The target is the mRNA interferase MazF from Bacillota.

Target sequence: MKENWVYRRGDLYLANLGVPVGSKQGGVRPVVVLQNDVGNYYAPTITIAPLTSKIEKKRKQPTHFFLRKAKGLAKPSMVLAEQLDTCDKICVIRYLGRVSKGQMRGIDEAVRIQLGYYIPEQAEKKRQGKYRKDGEEGDG

Starting minibinder sequence: EDELMRRFGFDEDDLAIFVASVKREKGDGVTTEELVSELLEALGKADTPENREILAEAIRKVQ

Every structure and every change in binding described here is a prediction, not a measurement.

## Round 1: I17T and S21A

Both edits fall in the binder's second helix, where I17 rests against target L96 and S21 hydrogen-bonds to target R94. Predicted affinity falls, and the starting design remains the current lead. T17 still touches target L96, but A21 loses the hydrogen bonding and only grazes target R94, Y95 and L96. The missing hydroxyl is a plausible cause, although this round cannot separate the edits.

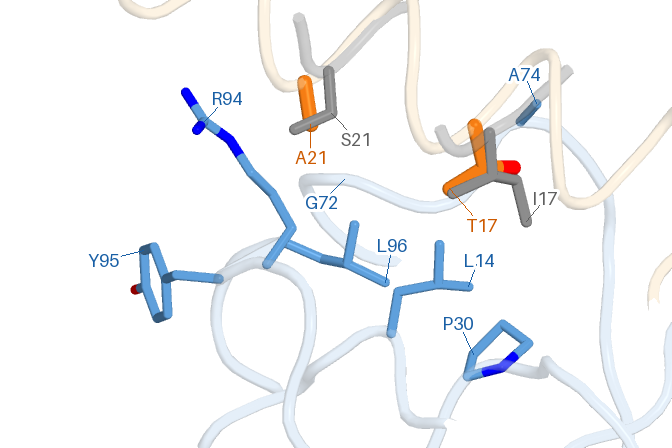
I17T and S21A near target R94, Y95 and L96, with old side chains in gray, new ones in orange and target residues in blue. Throughout, dashed lines are the polar contacts of just the one model drawn; some don't hold up in repeat predictions, and the text doesn't count them.

## Round 2: A42G

A42G removes a methyl group in the third helix that lies against target I93. The edit is predicted to weaken binding and is dropped. G42 hardly reaches I93, so the cost probably reflects lost hydrophobic contact, perhaps compounded by glycine's low helix propensity.

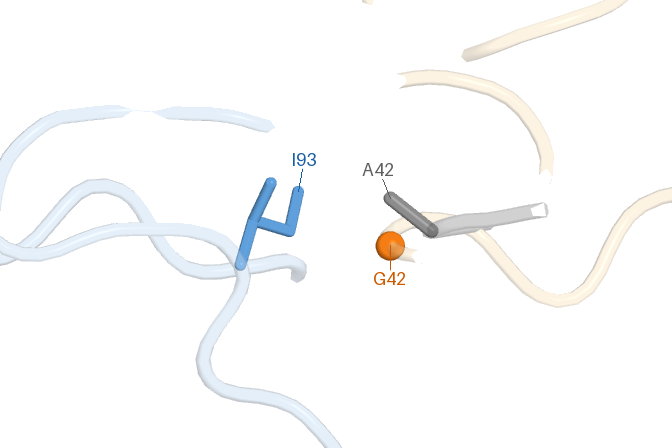
A42G beside target I93.

## Round 3: F18V

Binder F18, in the second helix, sets its ring against target L14, I93 and R94. With F18V, predicted affinity falls sharply, and the edit is discarded. No reliable bound arrangement emerges, possibly because the short, branched valine cannot span the surface that the ring covers.

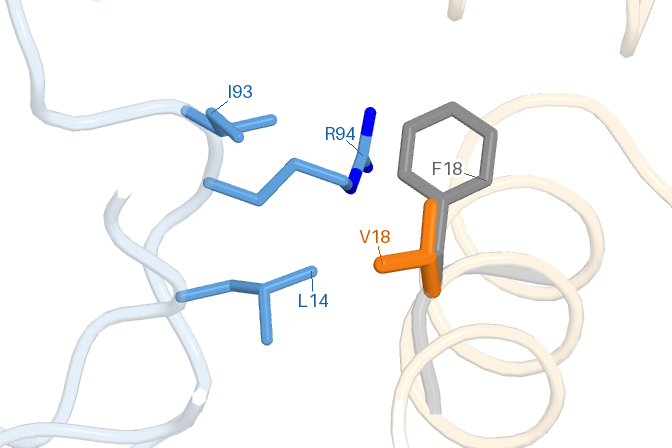
F18V overlaid on the earlier design's pose, with target L14, I93 and R94.

## Round 4: F8I and A42T

F8I changes a first-helix residue that only brushes target V28, while A42T enlarges the side chain touching target I93. The pair underperforms badly in silico and is not kept. I8 has no consistent contact, T42 still meets I93, and binder E38 loses its salt bridge to target R94. Threonine may displace the third helix, or losing F8 may disturb the binder's own packing.

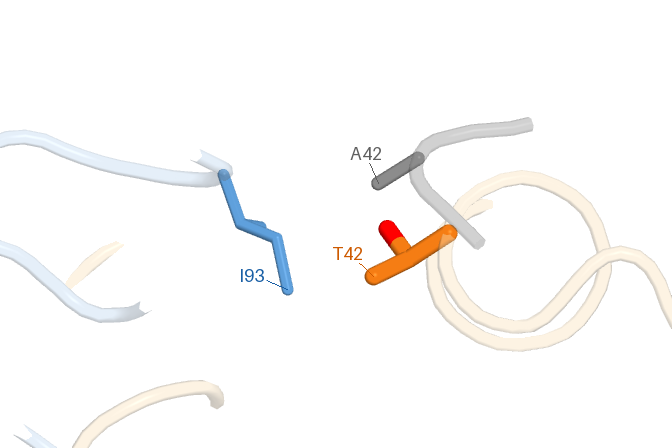
A42T next to target I93.

## Round 5: F18L

F18L puts leucine in place of the ring that contacts target L14, I93 and R94. Predicted binding is greatly reduced, so F18 stays. The variant cannot be placed on the target with confidence. Since leucine is larger than valine and also nonpolar, hydrophobicity alone seems insufficient, and the flat aromatic shape may matter.

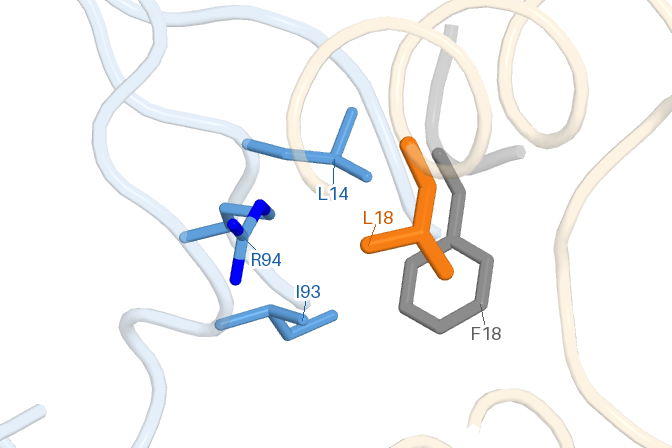
F18L among target L14, I93 and R94.

## Round 6: F10Y and D13P

F10Y adds a hydroxyl to a loop residue touching target L14 and V28. D13P replaces a second-helix aspartate that hydrogen-bonds to target S53 and forms salt bridges with target K54 and K75. Together they are predicted to weaken binding severely, and neither is retained. The modelled complex is too uncertain to assign contacts. Proline removes a complementary charge and restricts the backbone, but tyrosine may also contribute.

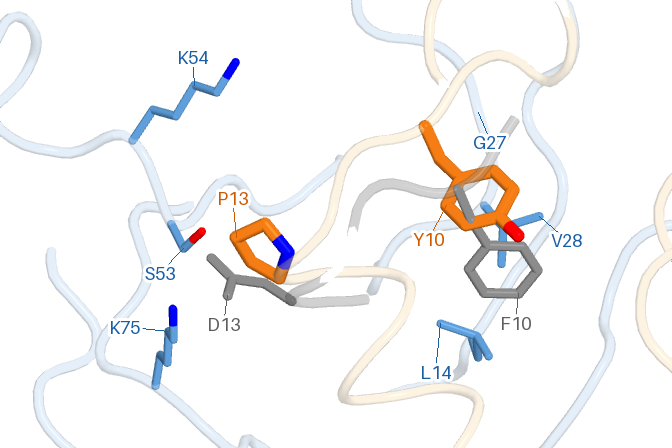
F10Y and D13P with target L14, V28, S53, K54 and K75.

## Round 7: F10I and A20L

F10I exchanges the loop's ring, which lies on target L14 and V28, for a smaller aliphatic group. A20L enlarges a second-helix residue with no regular target partner. Predicted affinity rises, and this variant becomes the current lead. I10 keeps V28 but loses L14, and L20 makes no lasting contact, so the contacts do not explain the gain.

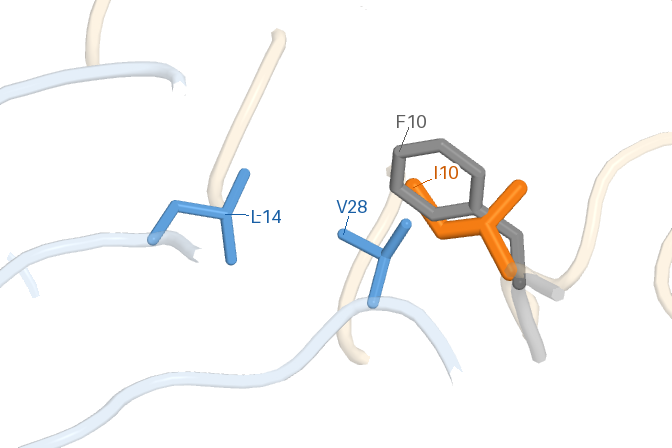
F10I beside target L14 and V28.

## Round 8: F18G and L43V

F18G deletes the side chain facing target L14, I93 and R94, and L43V shortens a third-helix residue that skims target N16, V28 and I93. The variant greatly underperforms the current lead in silico and is set aside. It finds no dependable binding position. Loss of the ring could be enough, given rounds 3 and 5, while the effect of L43V is unresolved.

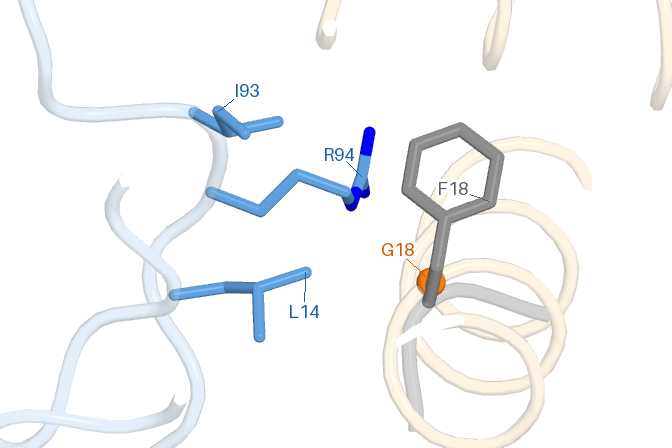
F18G superimposed on the earlier design's pose, near target L14, I93 and R94.

## Round 9: D2S and S21A

D2S alters a first-helix residue that does not engage the target. S21A replaces the serine that hydrogen-bonds to target R94 and, in the current lead, to the backbone of target Y95. Predicted affinity falls steeply, and both edits are dropped. S2 remains unengaged, while A21 touches R94 without hydrogen bonding. This again points to the serine, though D2S may add to the loss.

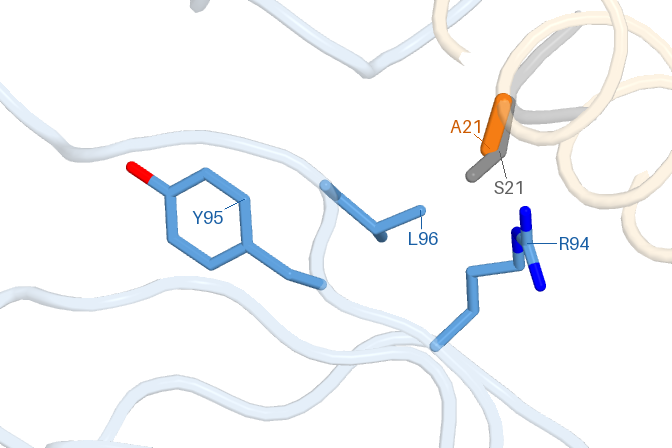
S21A alongside target R94, Y95 and L96.

## Round 10: D14T and I17K

In the second helix, D14T removes an acid lying against target R29, and I17K puts a positive charge where isoleucine meets target L96. Predicted binding is much reduced, leaving the current lead in place. No trustworthy complex is obtained. Both edits make the binder more positive, which probably suits this lysine- and arginine-rich site poorly, and burying a lysine beside L96 could be costly.

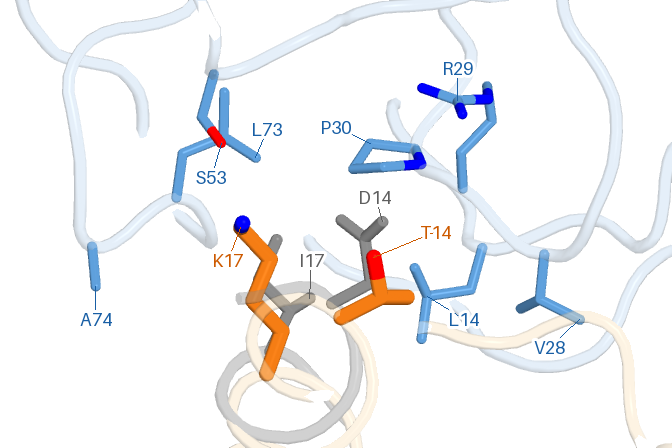
D14T and I17K with target residues including R29, P30, L73 and A74.

## Round 11: D14F and V22Y

D14F and V22Y introduce aromatic rings at second-helix positions that contact target R29 and R94, respectively. The combination is predicted to weaken binding markedly and is rejected. The binder's placement becomes uncertain. Either ring might crowd the interface, and the negative charge near R29 is again lost.

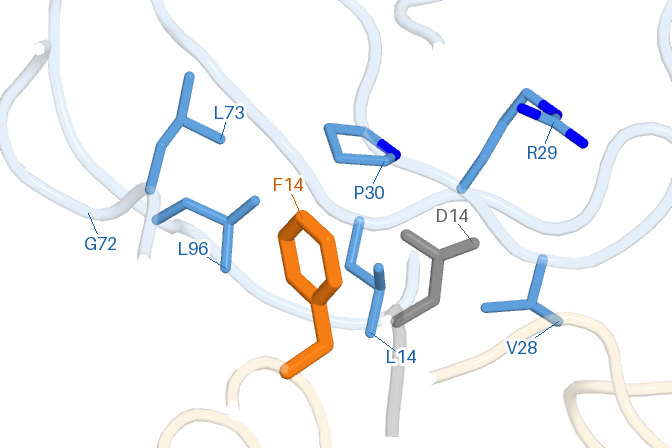
D14F near target V28, R29 and P30.

## Round 12: I17T

I17T, now made alone, swaps the isoleucine against target L96 for a smaller branched residue bearing a hydroxyl. The variant outperforms the current lead in silico and replaces it. T17 retains L96, adds contact with target L73 and hydrogen-bonds to the backbone of target A74, although binder F18 loses touch with target I93. Threonine appears to suit a spot where nonpolar side chains border accessible backbone.

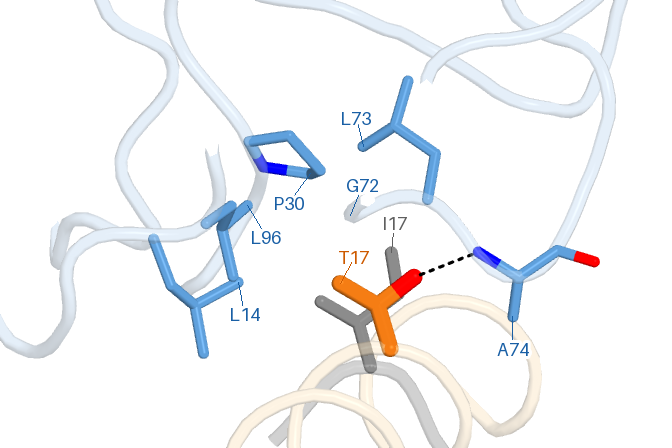
I17T with target L73, A74 and L96.

## Round 13: S21A

S21A, on its own, replaces the serine bonded to target R94 and the target Y95 backbone. Predicted affinity falls, so S21 is retained. A21 still leans on R94 but makes no hydrogen bonds, and a new contact between binder L20 and target A74 does not compensate. The hydroxyl therefore seems important, and its removal probably accounts for round 1.

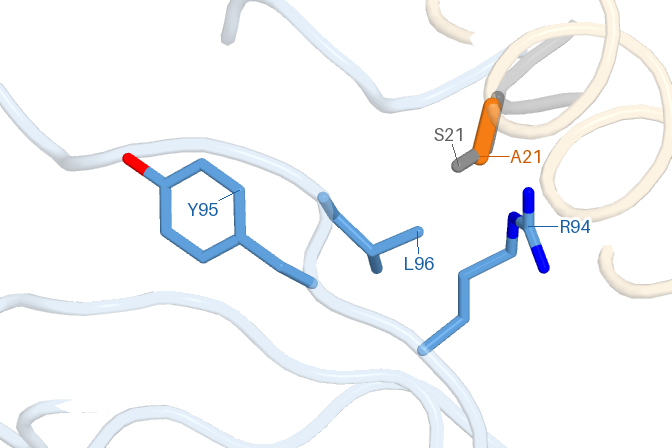
S21A facing target R94, Y95 and L96.

## Round 14: T17I and L20A

T17I and L20A restore the starting residues. In the current lead, T17 contacts target L73, A74 and L96, and L20 now touches target G72. Predicted binding is essentially unchanged, and the current lead stands. I17 keeps only L96 and A20 loses contact, while binder F18 regains target I93, a possible compensation. This variant differs from the start only by F10I, which suggests that F10I carries much of the gain and that threonine's advantage depends on its neighbours.

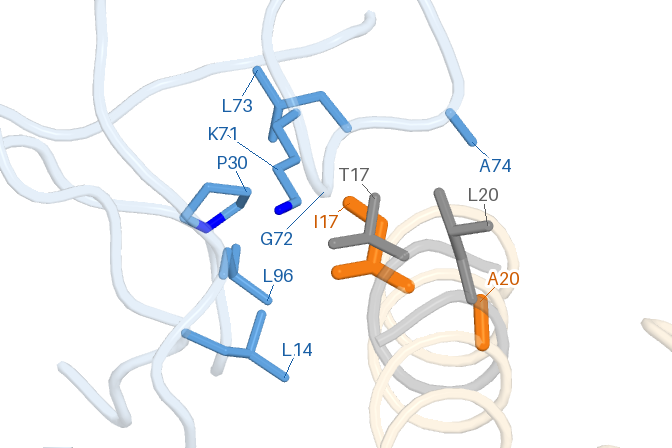
T17I and L20A near target G72, L73, A74 and L96.

## Round 15: T32V

T32V trades a hydroxyl for a methyl at a third-helix position away from the target. The variant performs about the same in silico and is not adopted. V32 is likewise out of contact, which probably explains why this similarly shaped residue is tolerated.

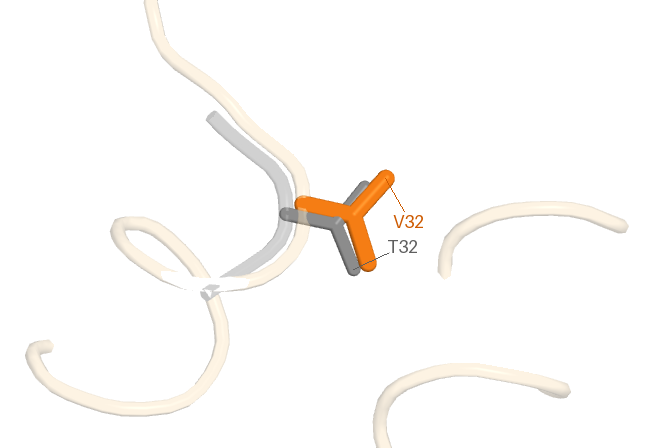
T32V, with no target residue near enough to be drawn.

## Round 16: A16K and F18I

A16K lengthens a second-helix residue that grazes target A74, and F18I replaces the ring against target L14 and R94. Predicted affinity falls substantially, and neither edit is carried forward. K16 reaches A74 and I18 keeps L14 and R94; elsewhere, binder D14 gains target P30 and binder T17 loses target L73. These shifts do not readily explain so large a fall. The other F18 variants implicate the missing ring, though the added positive charge may contribute.

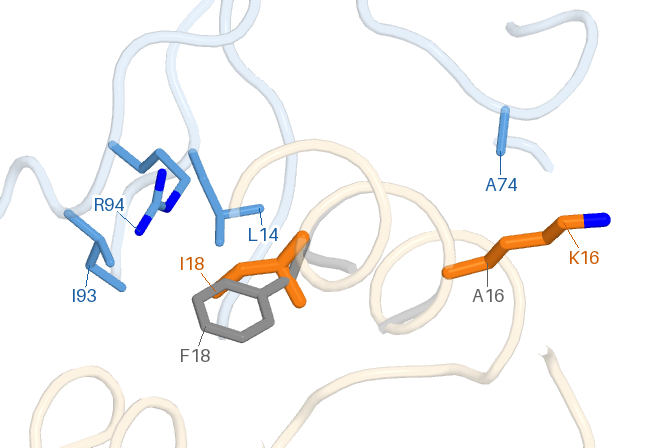
A16K and F18I with target L14, A74, I93 and R94.

## The final design and what the predictions favor

The best design is the one from round 12, carrying F10I, I17T and A20L. Its interface is modelled with confidence, and its predicted binding is greatly improved over the start.

Final sequence: EDELMRRFGIDEDDLATFVLSVKREKGDGVTTEELVSELLEALGKADTPENREILAEAIRKVQ

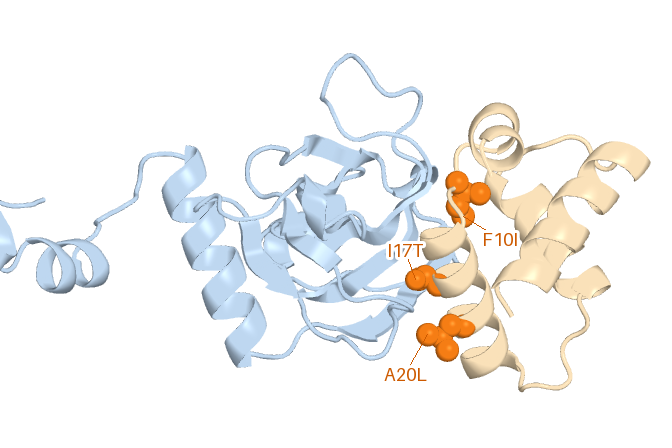
The final complex, with the target in pale blue, the binder in pale orange and side chains that differ from the start as orange spheres.

The predictions favor an interface built on the binder's second helix. The clearest preferences are phenylalanine at position 18, against target L14 and R94, and serine at 21, hydrogen-bonded to target R94 and Y95. Position 17 accepts threonine or isoleucine against target L96, with threonine adding a bond to the target backbone. Outside this helix, isoleucine appears preferable to phenylalanine at position 10, beside the backbone hydrogen bond between binder G9 and target V28, and alanine at 42 suits target I93.

Acidic binder residues complement the basic surface: D13 pairs with target K54, D14 lies against target R29, and E25 and E38 pair with target R94, although none is tested alone. The predictions disfavor smaller aliphatic residues at binder position 18, alanine at 21 and glycine at 42. On the weaker evidence of paired edits, they also argue against proline at 13, lysine at 17, threonine at 42 and bulky rings at 14 and 22.